Nanobody mutations against a Corynebacterium TetR-family regulator

The target was a putative TetR-family transcriptional regulator from Corynebacterium.

Target sequence: MRAEAHENRQAILIAAWRMFSTVGIDVSMRTIASEAGVGIGTLYRHFPTKQDLLTGLFDYGRERLIDIIDRHTAGWENAQQATEAWSSFVHSVAELQLGAIATQVVPTIVENLDFEADLVPRMNELMEQLERVLHRARRWNLLREDVDALHFHLGLAAITRPLPDTAQQFVPNYQPWLVETYIRGLKP

Starting nanobody, numbered sequentially along the chain: QVQLQESGGGLVQAGGSLRLSCAASGSVSSINSMGWYRQAPGKLRELVAAILSNGKTNYADSVKGRFTISRDNAKNTVYLQMNSLKAEDTAVYYCNAKIIVGLFVLNYWGQGTQVTVSS

Predicted complex (target, then binder):
């Protein structure tokens, strides 16, 4: 596999992620190809159907979240470091905007994958990894006991929904501000 | 919250048939998958059959061709028709419902119903 082909696949996934987060799942394959800077033929070579693209996008999002989790497994040696690690973690996850992807992509790919054998174990594994970070935050008194991974995910997804382009012009930096407010609210 | 109510278990001769039913109540419109797992003494709980909201089905290899899962969407009920039963099918059968919320899979379980296949 050539390095150029790998770069094209990533460019397509990055463009698709951005378009689905802002425009929605109905955006055309041609629009995604244009946004990625590739020809439509190249896009279809990597993703023969829209369902193939959505599956790739789910895996792309999983990899990004796992990377964030992995980068925050160390650095919890004292209260100051733990506070910084927790804040960095929450802000990093918020920037993924997983809420938009989860509500639009996951329901669609359930229909196209072996749900019981493939998707469920992958989702469970990801959530177990997330819970381990939350457990560390609880041990450092940064996360209240009544917030589990589901509550954390739903709350963060709710407050990080993308704003329309026009609204973003009027309320810049609102999401980071609200995420910080959420972090304060999560304290015991 | 989803509550599951199972029925239809019992004692049956090898080669016979049983039909299990599982009625779901509560947040039923959110259910992504319903199905049956079973657990024999000394064994781990294993998937028997599942049916997705789109009608797609999955079966364990050991029951393919003998068991059929179906759904009545109007009643939010799934059925497991078990034909050509064998002694190794003896187990407690559990109804399961799965709801996907964001990146999470929530599992709901029934109380289980005993199926005993006599030789």
């Amino acid at each position: 596999m050539r390095a150029e082909a790998h770069e094209n696949r990533q460019a397509i996934l990055i463009a698709a992620w951005r378009m689905f987060s802002t425009v929605g799942i109905d955006v055309s394959m041609r629009t995604i190809a244009s946004e990625a800077g590739v020809g439509i033929g190249t896009l279809y070579r990597h993703f023969p159907t829209k369902q193939d693209l959505l599956t790739g996008l789910f895996d792309y999002g999983r990899e990004r979240l796992i990377d964030i989790i992995d980068r925050h497994t160390a650095g919890w040696e004292n209260a100051q470091q733990a506070t910084e690690a927790w804040s960095s973690f929450v802000h990093s996850v918020a920037e993924l905007q997983l809420g938009a992807i989860a509500t639009q992509v996951v329901p669609t790919i359930v229909e196209n994958l072996d749900f019981e054998a493939d998707l469920v174990p992958r989702m469970n594994e990801l959530m177990e990894q997330l819970e381990r970070v939350l457990h560390r935050a609880r041990r450092w008194n940064l996360l209240r006991e009544d917030v589990d991974a589901l509550h954390f995910h739903l709350g963060l997804a709710a407050i990080t929904r993308p704003l329309p382009d026009t609204a973003q012009q009027f309320v810049p930096n609102y999401q980071p501000w609200l995420v910080e407010t959420y972090i304060r609210g999560l304290k015991p | 919250q989803v509550q599951l109510q199972e029925s239809g278990g019992g004692l049956v001769q090898a080669g016979g048939s049983l039909r299990l039913s599982c009625a779901a109540s509560g947040s039923v419109s959110s259910i992504n998958s319903m199905g049956w797992y079973r657990q024999a003494p000394g064994k781990l709980r294993e998937l028997v059959a599942a049916i997705l909201s789109n009608g797609k089905t999955n079966y364990a290899d050991s029951v393919k061709g003998r068991f059929t899962i179906s759904r009545d969407n109007a009643k939010n009920t799934v059925y497991l028709q078990m034909n050509s039963l064998k002694a190794e099918d003896t187990a407690v059968y559990y109804c399961n419902a799965k709801i996907i919320v964001g990146l999470f899979v929530l599992n709901y379980w029934g109380q289980g119903t005993q199926v005993t296949v006599s030789s």

All structures and binding effects described here were computed, and none was checked by experiment.

The first candidate, Ser33Asp + Lys56Asn, gave a large predicted loss, so the starting design remained the current lead. In the binder's CDR1, Ser33 had touched target Phe115 and hydrogen-bonded to Glu116, while Lys56 in CDR2 only grazed the target. The mutant could not be placed reliably. Repulsion between aspartate and Glu116 is plausible, though neither mutation was tried alone.

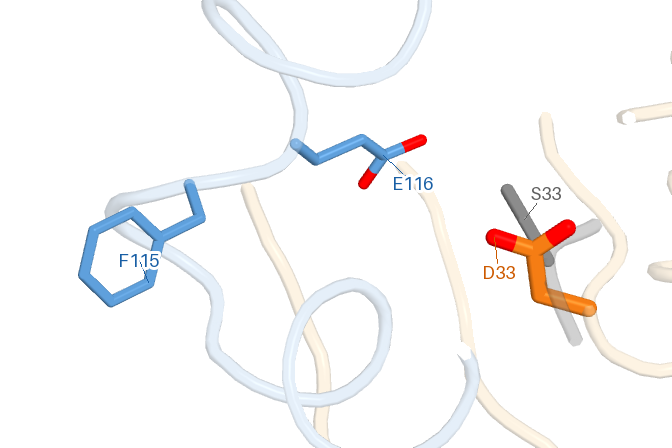
Ser33Asp beside target Phe115 and Glu116, with the old side chain gray, the new one orange and target residues blue. In every panel, a dashed line is a polar contact in that particular model; the discussion ignores those that don't recur across predictions.

Ala50Tyr + Leu103Tyr was predicted to strengthen binding and became the current lead. In CDR2, Tyr50 kept alanine's contact with target Glu116 and also reached Phe115. In CDR3, Tyr103 gave up leucine's contact and backbone hydrogen bond with target His153 but retained Leu98, Ala102 and Leu126. It added Phe58, Gly61 and Arg62, hydrogen-bonding to the Phe58 backbone. Either tyrosine, or both, could account for the gain.

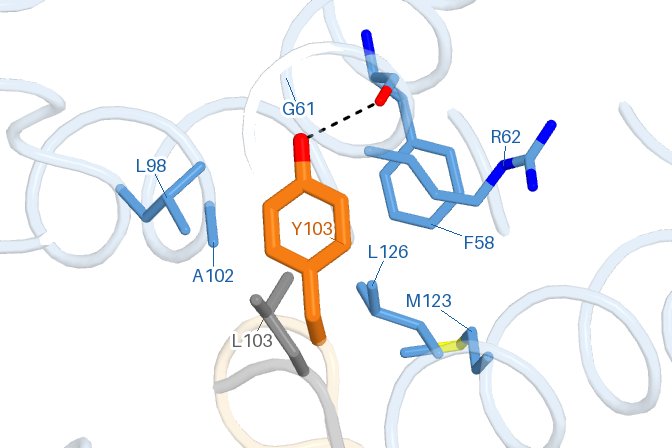
Leu103Tyr among target Phe58, Gly61, Arg62, Leu98, Ala102 and Leu126.

With Leu52Arg, computed binding went down, and the lead was kept. Like leucine, this CDR2 arginine lay against target Phe115, and it added a hydrogen bond to the Leu113 backbone. However, binder Ile100 lost touch with target Val106. The new bond may not have repaid the cost of crowding in a long, charged side chain.

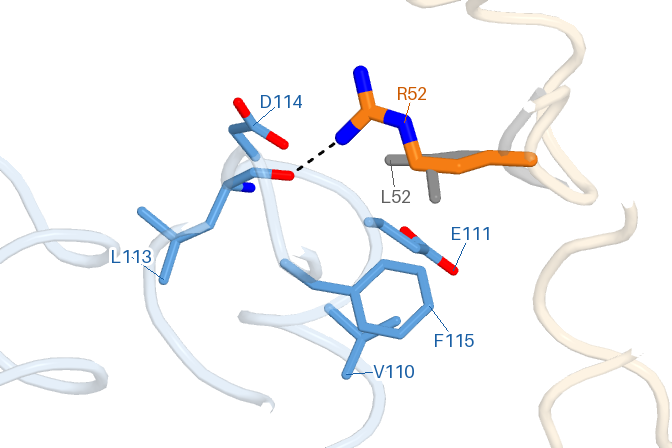
Leu52Arg near target Leu113, Asp114 and Phe115.

Lys98Arg was expected to be a weaker binder and was set aside. Arginine preserved this CDR3 residue's salt bridge to target Glu116 and its contact with Val120, but no longer rested on Phe115. Shape apparently mattered as well as charge.

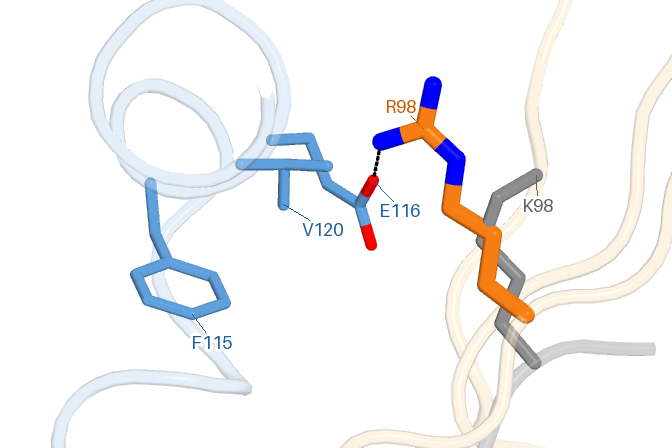
Lys98Arg with target Phe115, Glu116 and Val120.

The CDR3 pair Ile100Leu + Phe104Tyr was predicted to be neutral and was not adopted. Leu100 met the same target residues as isoleucine: Val106, Val110, Phe115 and Met123. Tyr104 kept target Met127 and Leu150 but lost phenylalanine's contacts with Leu130, Ala149 and His153, surprisingly without a clear overall penalty.

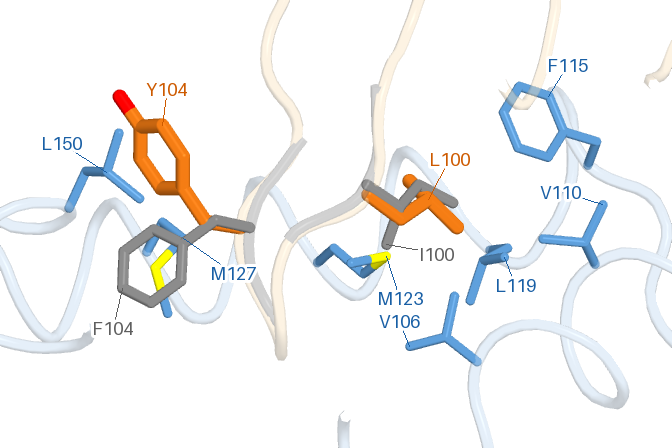
Phe104Tyr and Ile100Leu with target Val106, Phe115, Met127 and Leu150.

Leu52Tyr brought a large predicted loss and was discarded. Leucine had sat against target Phe115, whereas the tyrosine variant yielded no trustworthy complex. Together with the arginine result, this suggested limited room at binder position 52.

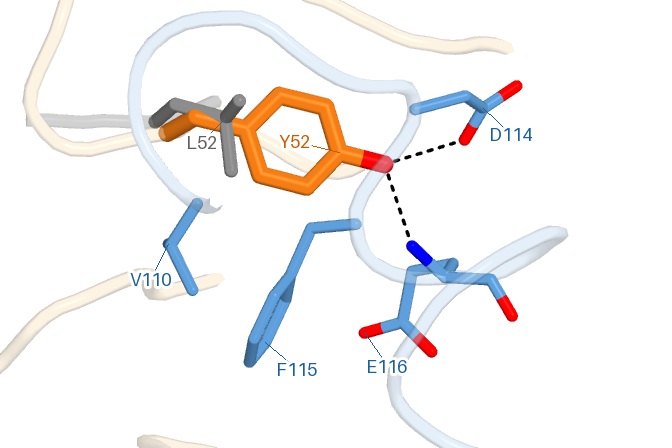
Leu52Tyr near target Val110, Asp114, Phe115 and Glu116.

Computed binding fell sharply with Tyr103Arg, leaving the lead unchanged. The binder's tyrosine had occupied a largely nonpolar pocket between target helices, and with arginine the binding arrangement became uncertain. Burying a positive charge beside target Phe58, Leu98 and Leu126 was probably costly.

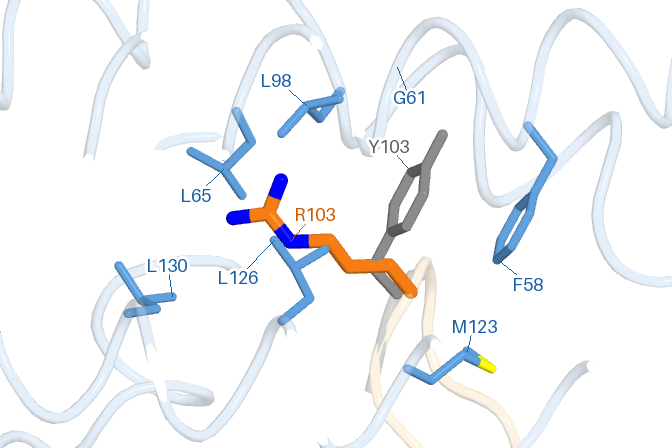
Tyr103Arg laid onto the earlier design's pose, near target Phe58, Leu98 and Leu126.

Gly102Asp was predicted to be beneficial and became the current lead. The CDR3 glycine had only skimmed the target, but aspartate settled against target Ala102 and His153 and hydrogen-bonded to Thr103 and His153. A short carboxylate seemed well suited to these polar partners in otherwise greasy surroundings.

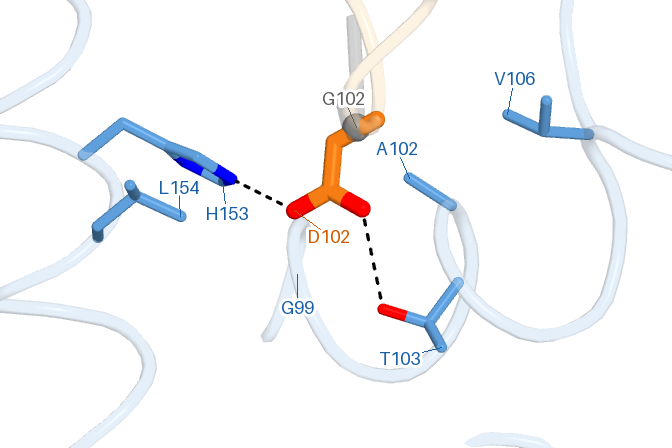
Gly102Asp beside target Ala102, Thr103 and His153.

Asn32Tyr + Tyr103Pro was predicted to weaken binding greatly and was dropped. CDR1 position 32 stayed marginal, with tyrosine just brushing target Val110. Pro103 touched target Leu98 and His153 but lacked the Phe58 hydrogen bond and most of tyrosine's pocket contacts. The binder shifted, and its Ile100 left target Phe115. Proline may have distorted CDR3, although its effect was not isolated.

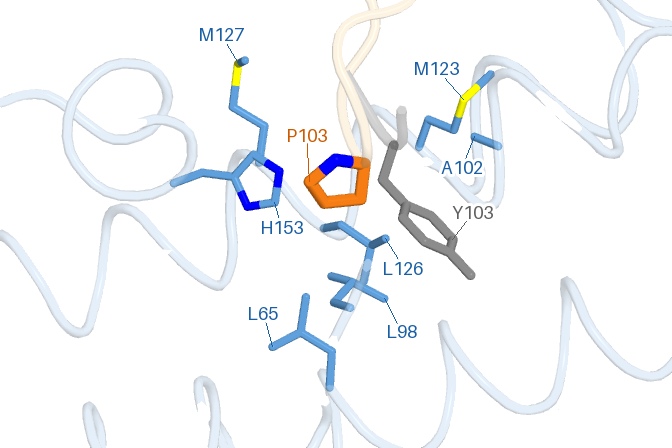
Tyr103Pro near target Leu98, Ala102, Leu126 and His153.

Leu106Ile left computed binding about the same and was not taken up. This CDR3 residue's contact with target Leu150 became fainter, suggesting that its exact fit mattered little.

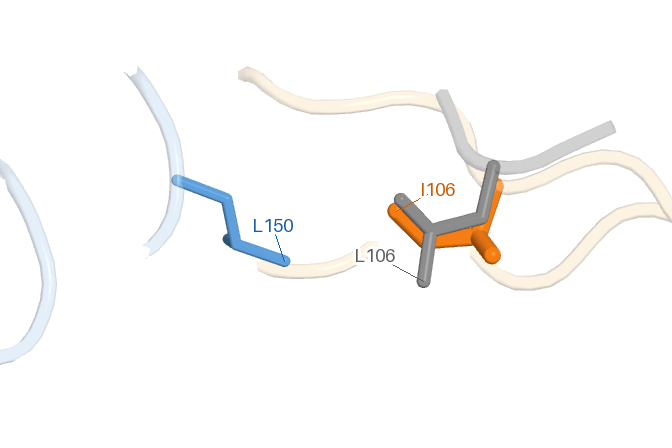
Leu106Ile next to target Leu150.

For Tyr103Ala the result was a predicted loss, so tyrosine stayed. Alanine made only glancing contact with target Phe58, Ala102, Val106 and Met123 and lost the hydrogen bond, while binder Ile100 parted from target Val106. This single mutation supported a real contribution from the tyrosine side chain, whose removal presumably left the pocket underfilled.

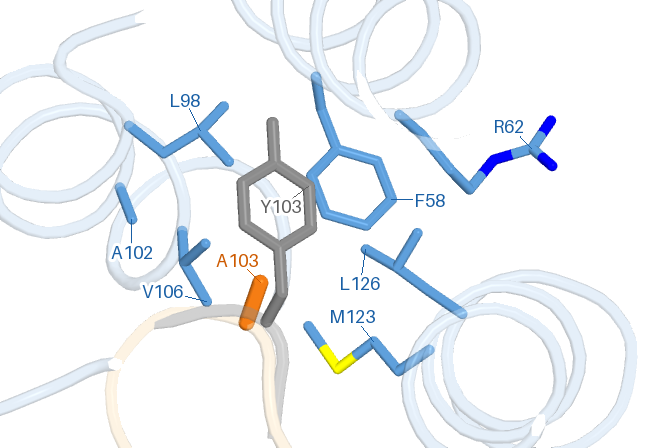
Tyr103Ala among target Phe58, Arg62, Leu98, Ala102 and Leu126.

Lys98Met was predicted to be strongly deleterious and was rejected. The binder's lysine had lain along target Phe115 and Val120 while pairing with Glu116, and no dependable complex emerged without it. Methionine is similar in length but uncharged, so the missing salt bridge was the likely cause, consistent with the milder loss for arginine.

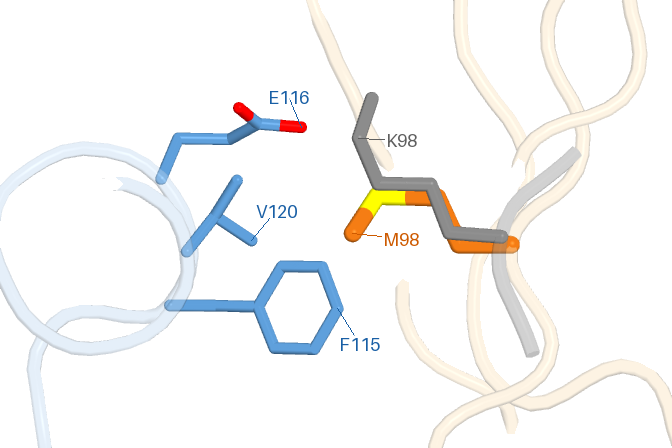
Lys98Met laid onto the earlier design's pose, with target Phe115, Glu116 and Val120.

Asp102Leu was expected to be a much weaker binder, and the lead stood. Leucine could not reproduce aspartate's hydrogen bonds to target Thr103 and His153, and the variant's position on the target was unresolved. Since glycine had been tolerated without those bonds, nonpolar bulk was probably also at fault.

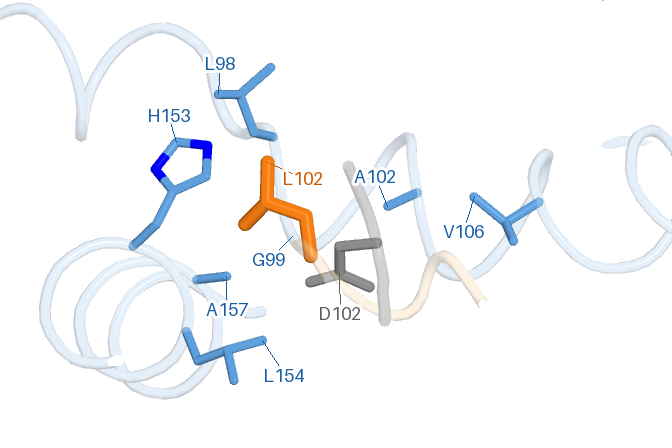
Asp102Leu near target Ala102, Val106, His153 and Leu154.

Computed binding went down with Val101Leu + Tyr103Ile, which was not retained. CDR3 position 101 still touched target Leu150, but Ile103 exchanged tyrosine's pocket contacts and hydrogen bond for a contact with target His153. Binder Ile100 also traded target Val106 for Val110. The vacated pocket was the likelier culprit, though the mutations were not separated.

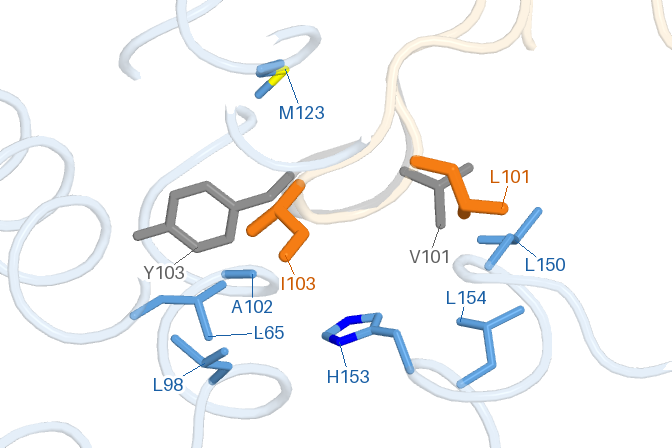
Tyr103Ile and Val101Leu with target Leu98, Ala102, Leu150 and His153.

Leu52Val + Ile100Leu + Leu106Ile produced a predicted gain and became the current lead. Val52 still met target Phe115, Leu100 kept Val106 and Phe115 but lost Met123, and Ile106 stayed on Leu150. Elsewhere, binder Asn32 gained contact with target Phe115 as Tyr50 lost it, and binder Ser33 hydrogen-bonded to Glu116 as framework residues Tyr37 and Leu47 let go of it. The smaller valine may have allowed this resettling, since the other mutations had appeared in neutral candidates, but it was never tested alone.

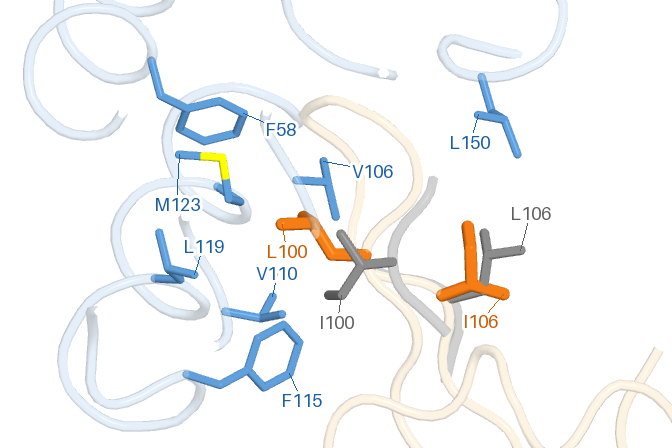
Ile100Leu and Leu106Ile with target Val106, Phe115, Met123 and Leu150.

Leu100Ala was predicted to strengthen binding and was carried forward. Alanine kept target Phe115 but not Val106. Binder Tyr50 now reached target Asp114, and Asn54 hydrogen-bonded to the Leu113 backbone. Meanwhile, binder Ser33 and Lys98 left Phe115, and Asp102 lost its bond to the target Thr103 backbone. Less bulk may have let CDR2 approach the target loop, but these mixed changes did not fully explain the gain.

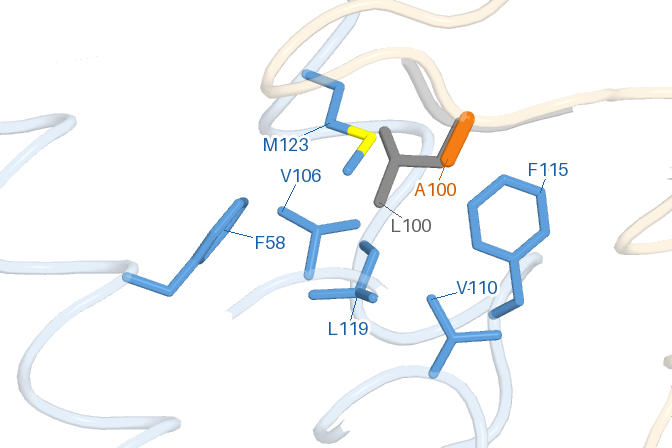
Leu100Ala near target Val106, Val110, Phe115 and Met123.

That candidate was the best overall, with a confidently modeled interface and a large predicted gain over the start. It carried Ala50Tyr + Leu52Val + Ile100Ala + Gly102Asp + Leu103Tyr + Leu106Ile.

Final sequence: QVQLQESGGGLVQAGGSLRLSCAASGSVSSINSMGWYRQAPGKLRELVAYIVSNGKTNYADSVKGRFTISRDNAKNTVYLQMNSLKAEDTAVYYCNAKIAVDYFVINYWGQGTQVTVSS

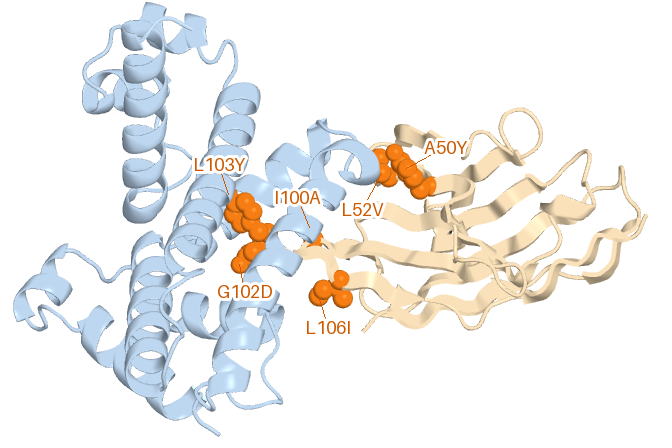
The final complex, with the target pale blue, the binder pale orange and side chains that differ from the start as orange spheres.

The predictions favor a binder whose CDR3 grips the target's helices while CDR1 and CDR2 cover the region around Phe115. They favor tyrosine at binder position 103, filling the pocket and bonding to the target Phe58 backbone, and aspartate at 102, facing target His153. Lysine at 98 best serves target Glu116, helped by serine at 33. Tyr50 and Asn54 supply hydrogen bonds near the target's Leu113 and Asp114 loop, while binder Val101, Phe104, Val105 and Ile106 cover nonpolar helix surfaces, including target Met123, Met127 and Leu150.

Compact side chains appear preferable at binder positions 52 and 100, beside target Phe115. The predictions argue against long or bulky residues at 52, loss of the charge at 98, leucine at 102, and small or positively charged residues at 103. Less certainly, they also disfavor an acidic residue at 33, next to target Glu116.